Target, a BRO family protein from Shewanella: MRVVPDFKDGQPYFVAKDVAETLGFTHVPKANALCPSRVVLKKSEVCTAKVQTLFDSKTQPSVTLIPESDLYRLVMRSKLPSAQAFQDWVCGTVLPAIRKDGAYIMGEEKGINWK

Starting binder: MGYMARLLYRHIREMKRLGRHNSRLRRLAESGERLIRRAEREYPPSEVETMAAAMAYIWWRATRLEMAQ

All structures and binding effects described here are computed predictions, not measurements.

Is there any binding benefit from swapping the binder's tryptophan 60 to lysine? Trp60, in helix 3, has no lasting contact with the target.

Result: Yes, a large predicted benefit, and the swap is kept. The binder shifts, and Lys60 forms a salt bridge with the target's Glu68 while resting against its Trp114. Placing a positive charge beside that acidic residue probably explains the gain.

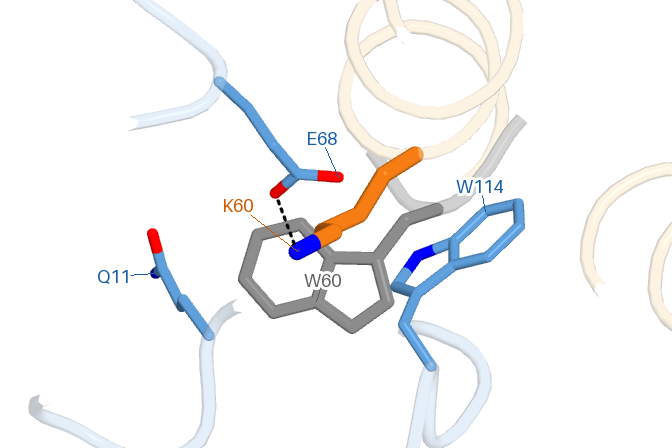
Tryptophan 60 (gray, old binder overlaid on the new pose) to lysine (orange), with target Gln11, Glu68 and Trp114 (blue). In every panel, a dashed line is a polar contact in that particular model; some don't hold up in repeat predictions, and the text doesn't count them.

What is the net effect of swapping leucine 35 to methionine, alanine 53 to isoleucine and glutamine 69 to phenylalanine in the best design so far? Leu35 (helix 2) touches target Ala85 and Trp89, Ala53 (helix 3) touches target Phe14 and Leu71, and the terminal Gln69 has no regular partner.

Result: A large net loss in predicted binding. Met35 meets target Phe86 and Trp89, Ile53 trades target Leu71 for Met1, and Phe69 stays free. The binder moves, perhaps because isoleucine is too bulky here, though no swap is isolated.

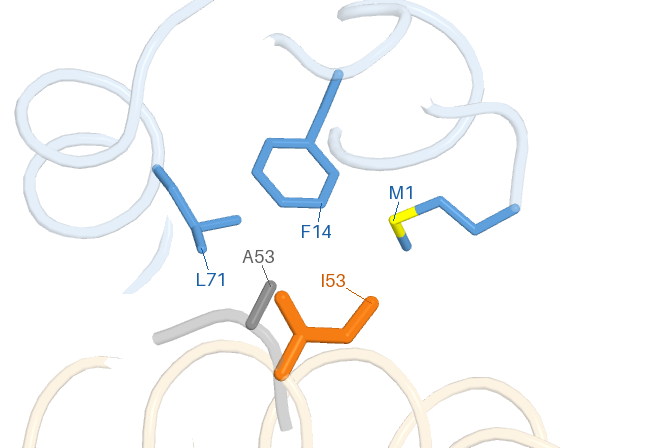
Alanine 53 to isoleucine, with target Met1, Phe14 and Leu71.

Does swapping methionine 4 to tyrosine, glutamate 47 to asparagine and methionine 67 to tryptophan help or hurt the binder? Met4 (helix 1) touches target Phe14. In helix 3, Glu47 touches target Thr22 and hydrogen-bonds to target Ser82, while Met67 is unengaged.

Result: It hurts predicted binding badly. Tyr4 adds target Met1, Asn47 bonds to the backbone of target Thr22, and Trp67 finds no partner. The shorter asparagine no longer holds Ser82, which may contribute.

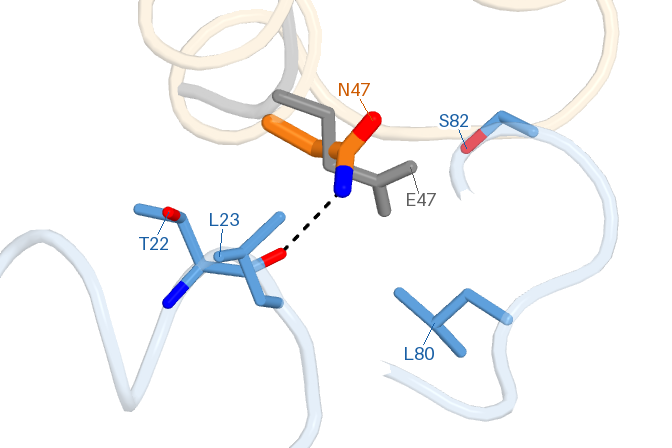
Glutamate 47 to asparagine, with target Thr22, Leu23, Leu80 and Ser82.

Would swapping isoleucine 58 to methionine hurt how this binder sticks? Ile58, in helix 3, nestles among target Tyr72, Phe86, Val90 and Val94.

Result: Yes, it is predicted to hurt greatly. Met58 keeps Tyr72 and Val94 and adds a backbone hydrogen bond to Tyr72, but loses Phe86 and Val90. The longer side chain may fit this hydrophobic patch poorly and push the binder out of position.

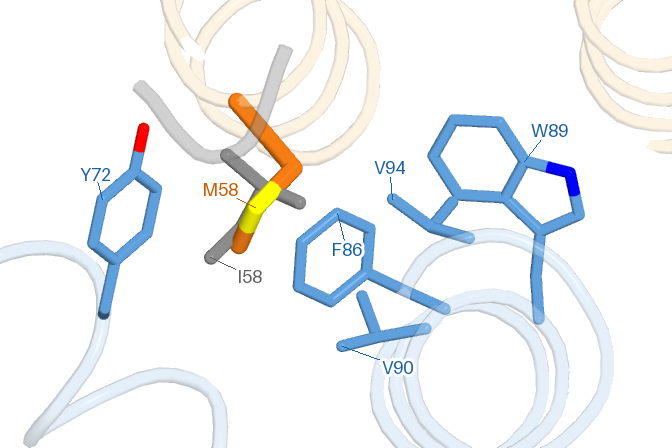
Isoleucine 58 to methionine, with target Tyr72, Phe86, Val90 and Val94.

Does binding benefit from swapping the binder's methionine 4 to leucine? Met4 lies against target Phe14.

Result: No, it is a predicted liability. Leu4 still touches Phe14, but the binder resettles, and its Met55 and Ile58 both leave target Phe86. Branched leucine may adapt to this spot less easily than flexible methionine.

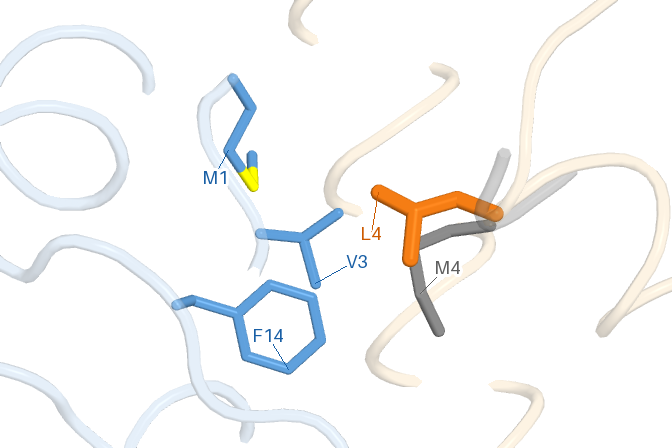
Methionine 4 to leucine, with target Met1, Val3 and Phe14.

What is the net effect of swapping alanine 54 to phenylalanine in the binder's helix 3? Ala54 faces target Val75 and Phe86.

Result: A net loss in modelled binding. Phe54 additionally reaches target Tyr72, Met76 and Val90, but the binder shifts and its Ile58 loses Phe86. The ring probably crowds a close fit, so extra contacts need not mean a better candidate.

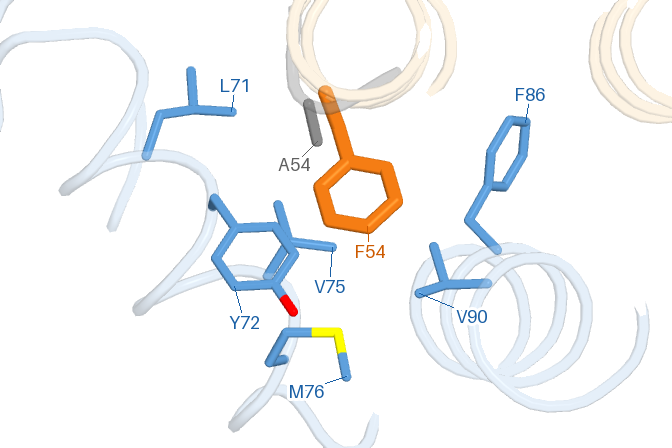
Alanine 54 to phenylalanine, with target Tyr72, Val75, Met76, Phe86 and Val90.

Does swapping methionine 15 to isoleucine help or hurt? Met15, in the binder's helix 1, touches target Ile112.

Result: It hurts, by a large predicted margin. Ile15 has no stable hold on the target, suggesting that methionine's reach is needed for this hydrophobic contact.

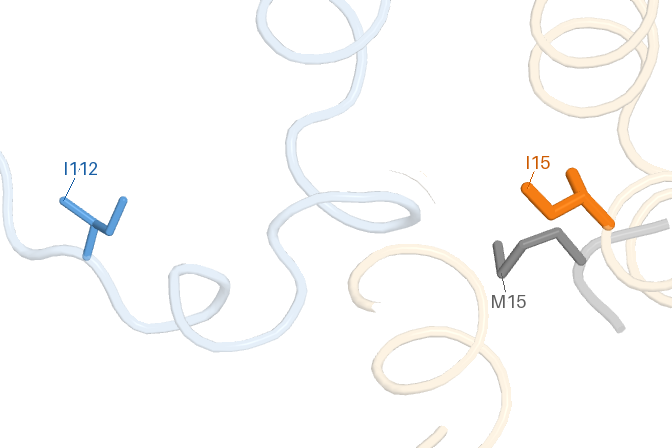
Methionine 15 to isoleucine, with target Ile112.

Would swapping tyrosine 43 to methionine, lysine 60 to glutamine and arginine 64 to tyrosine weaken the binder's grip? Tyr43, in a loop, rests on target Pro81 and Ser82. In helix 3, Lys60 and Arg64 form salt bridges with target Glu68 and Glu109, respectively.

Result: Yes, the predicted harm is large. This candidate cannot be placed reliably on the target, so its contacts are unknown. Removing both positive charges is a plausible cause, though the loop swap may also matter.

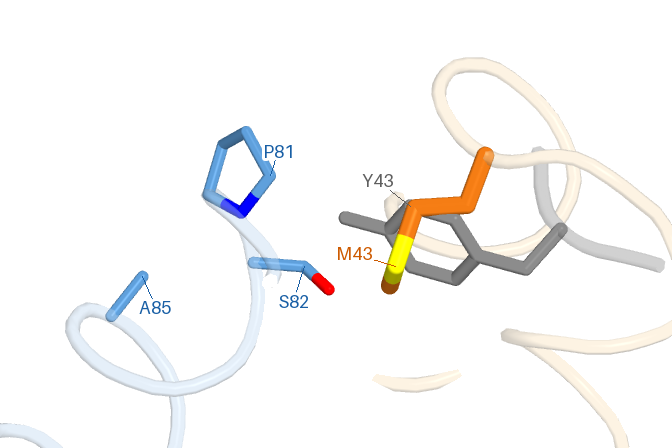
Tyrosine 43 to methionine, with target Pro81, Ser82 and Ala85.

Is anything gained by swapping glutamate 66 to isoleucine? Glu66, late in the binder's helix 3, only grazes target Tyr104.

Result: Yes, a predicted binding benefit, and Ile66 joins Lys60 in the best design so far. The binder shifts, and Ile66 brushes target Ala97 and Ile98. A nonpolar residue may suit these neighbors better, but such light contacts explain little.

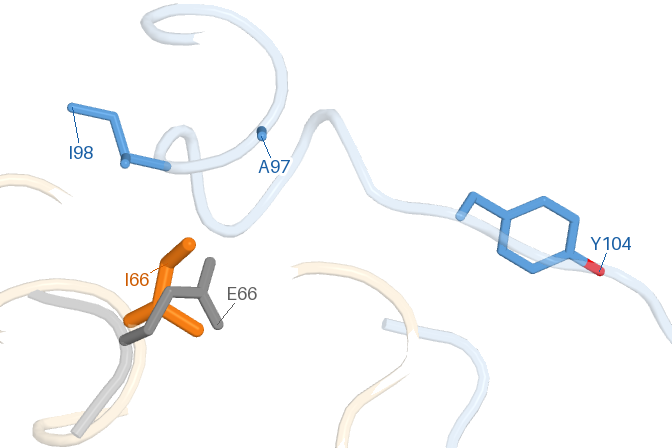
Glutamate 66 to isoleucine, with target Ala97, Ile98 and Tyr104.

What is the net effect of swapping tyrosine 57 to phenylalanine, alanine 62 to valine and isoleucine 66 to valine, all in the binder's helix 3? Tyr57 touches target Glu68, Ser69 and Tyr72, Ala62 touches target Ile98, and Ile66 skims target Ala97 and Ile98.

Result: A large net loss in computed binding. Phe57 leaves Ser69 and spreads onto target Pro12, Phe14 and Leu71. Val62 keeps Ile98, and Val66 grazes target Ile105. The missing hydroxyl at 57 or the added bulk at 62 could be responsible.

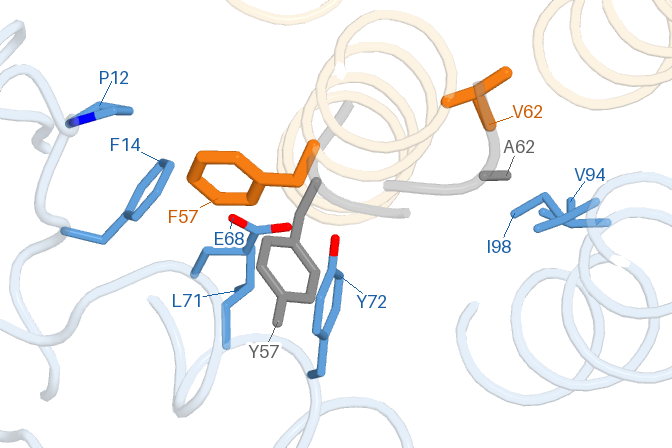
Tyrosine 57 to phenylalanine and alanine 62 to valine, with target Pro12, Phe14, Glu68, Tyr72 and Ile98.

Does swapping threonine 50 to valine, tryptophan 59 to leucine and lysine 60 to arginine help or hurt? Along the binder's helix 3, Thr50 touches target Leu23, Trp59 currently lacks a steady partner, and Lys60 pairs with target Glu68.

Result: It helps predicted binding, and all three swaps are carried forward. Val50 contacts target Met1, Thr22 and Leu23, Leu59 meets target Trp89, and Arg60 preserves the salt bridge. Better hydrophobic packing is the likely reason, though the credit cannot be divided.

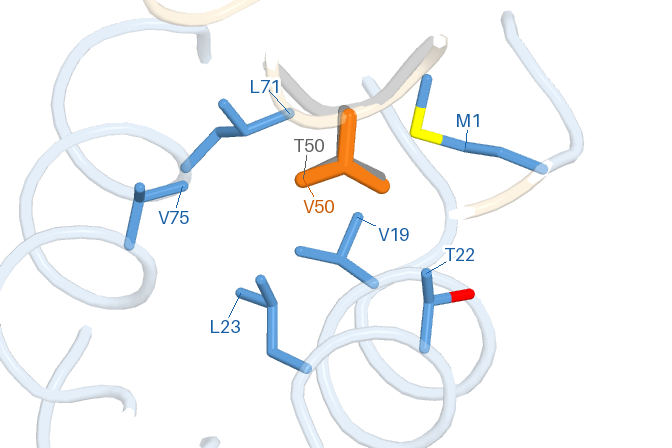
Threonine 50 to valine, with target Met1, Thr22 and Leu23.

Would swapping leucine 35 to isoleucine, glutamate 49 to tyrosine and tyrosine 57 to valine hurt the binder's hold? Leu35 touches target Trp89, Glu49 (helix 3) just reaches target Met1, and Tyr57 lies across target Glu68, Ser69 and Tyr72.

Result: Yes, it is expected to hurt. Ile35 keeps Trp89, and Tyr49 settles on target Met1 and Val3 as the binder's Val50 loses Met1. Val57 gives up Ser69, as phenylalanine did, hinting that tyrosine's full length is useful.

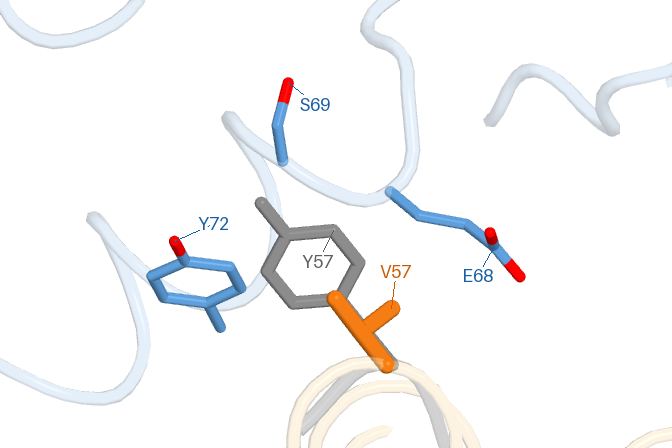
Tyrosine 57 to valine, with target Glu68, Ser69 and Tyr72.

Does the binder benefit from swapping glutamate 30 to arginine, isoleucine 58 to alanine and arginine 60 to lysine? Glu30 (helix 2) makes no lasting contact, Ile58 sits among target Tyr72, Phe86, Val90 and Val94, and Arg60 pairs with target Glu68.

Result: No predicted benefit and no harm, so the best design so far stands. Arg30 stays free, Lys60 retains the salt bridge, and Ala58 only skims target Tyr72, Trp89 and Val94. Shrinking residue 58 may be less disruptive than lengthening it, unless the other swaps compensate.

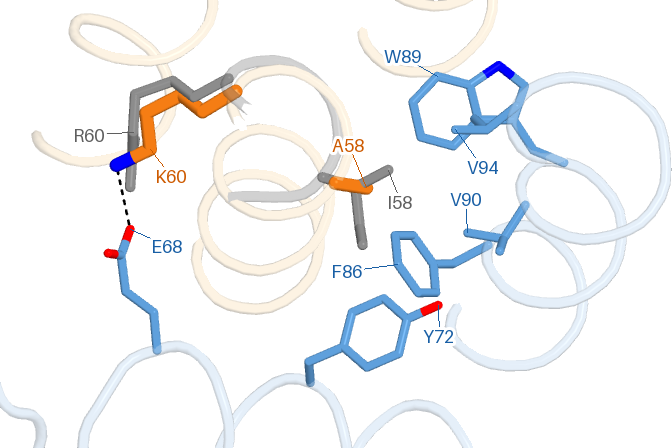
Isoleucine 58 to alanine and arginine 60 to lysine, with target Glu68, Tyr72, Phe86, Trp89 and Val94.

What is the net effect of swapping methionine 55 to tryptophan? Met55, in the binder's helix 3, lies against target Phe86 and Trp89.

Result: A net loss in predicted binding. Trp55 touches the same rings, but nearby packing changes: the binder's Met51 gains contacts while its Glu47 stops pressing against target Ser82. A large, rigid ring probably fits less comfortably than methionine.

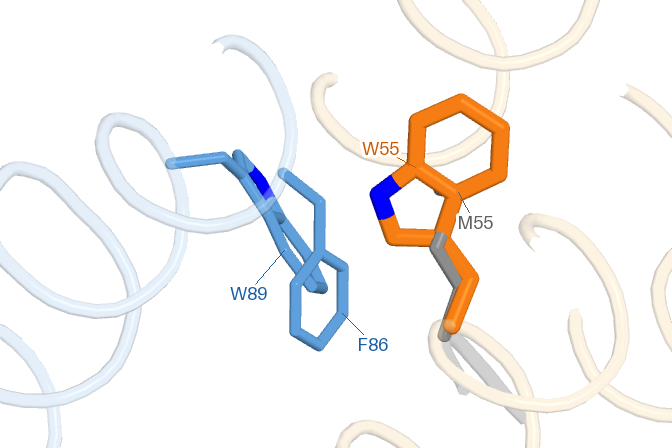
Methionine 55 to tryptophan, with target Phe86 and Trp89.

Does swapping arginine 24 to valine, alanine 53 to isoleucine and alanine 62 to isoleucine help or hurt the binder? Arg24 (helix 2) hydrogen-bonds to the backbone of target Ala97, Ala53 touches target Phe14 and Leu71, and Ala62 grazes target Val94 and Ile98.

Result: It hurts modelled binding. Val24 touches target Asp101 but lacks the hydrogen bond, Ile53 again trades Leu71 for target Met1, and Ile62 presses on Ile98. The binder shifts, possibly because the larger side chains act as wedges.

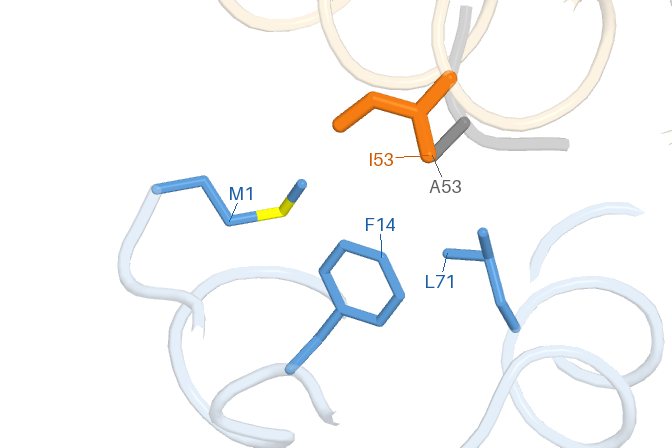
Alanine 53 to isoleucine, with target Met1, Phe14 and Leu71.

Would swapping alanine 62 to isoleucine alone hurt how the binder sticks? Ala62 has only light contact with target Val94 and Ile98.

Result: Yes, it is predicted to hurt. Ile62 sits more firmly on both, but the binder's Val50, Met51 and Ala53 lose target Met1, Phe86 and Leu71, respectively. Bulk here seems to disturb packing further along the helix.

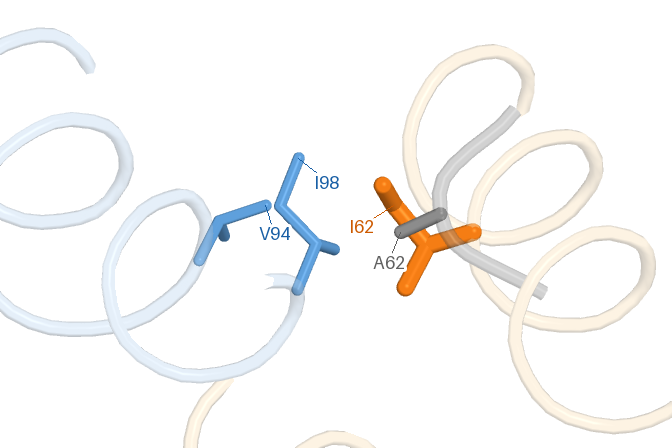
Alanine 62 to isoleucine, with target Val94 and Ile98.

Is there any benefit from swapping the binder's alanine 39 to leucine, tyrosine 43 to phenylalanine and isoleucine 58 to alanine? Ala39 (helix 2) has no regular partner, Tyr43 touches target Pro81 and Ser82, and Ile58 contacts target Tyr72, Phe86, Val90 and Val94.

Result: Neither benefit nor harm is predicted, and the swaps are not kept. Leu39 reaches Ser82, Phe43 preserves tyrosine's contacts, and Ala58 again makes only glancing contact. Alanine appears tolerable at 58, though the new packing could mask a cost.

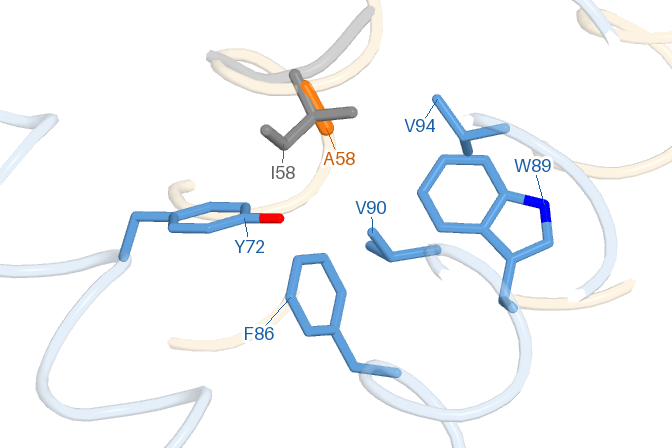
Isoleucine 58 to alanine, with target Tyr72, Phe86, Trp89, Val90 and Val94.

The best candidate overall carries threonine 50 to valine, tryptophan 59 to leucine, tryptophan 60 to arginine (by way of lysine) and glutamate 66 to isoleucine. It is predicted to bind far better than the starting binder, with a confidently modelled interface.

Final binder: MGYMARLLYRHIREMKRLGRHNSRLRRLAESGERLIRRAEREYPPSEVEVMAAAMAYILRRATRLIMAQ

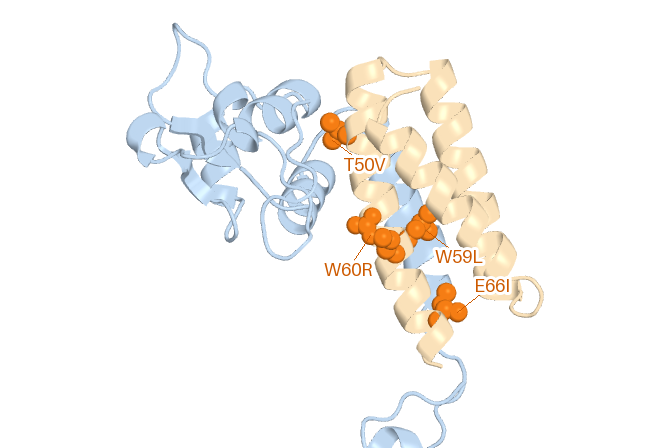
The final complex, with the target pale blue, the binder pale orange and side chains that differ from the start as orange spheres.

What does this target want from a binder? The predictions favor an interface carried by helix 3, with lysine or arginine at 60 to pair with target Glu68. Around it they favor medium-sized nonpolar side chains: Val50 by target Leu23, Met55 and Leu59 on target Trp89, and Ile66 by target Ile98. Position 58 suits isoleucine and tolerates alanine alongside other swaps, but methionine fares poorly.

They also favor keeping the binder's Met4 and Met15, and avoiding bulk at Ala54, Ala62 and probably Ala53, as well as tryptophan at 55. Combined swaps give weaker support for retaining its Arg24, Glu47, Tyr57, Arg64 and an aromatic ring at 43. Larger side chains that gain local contacts while unseating others generally lower predicted binding.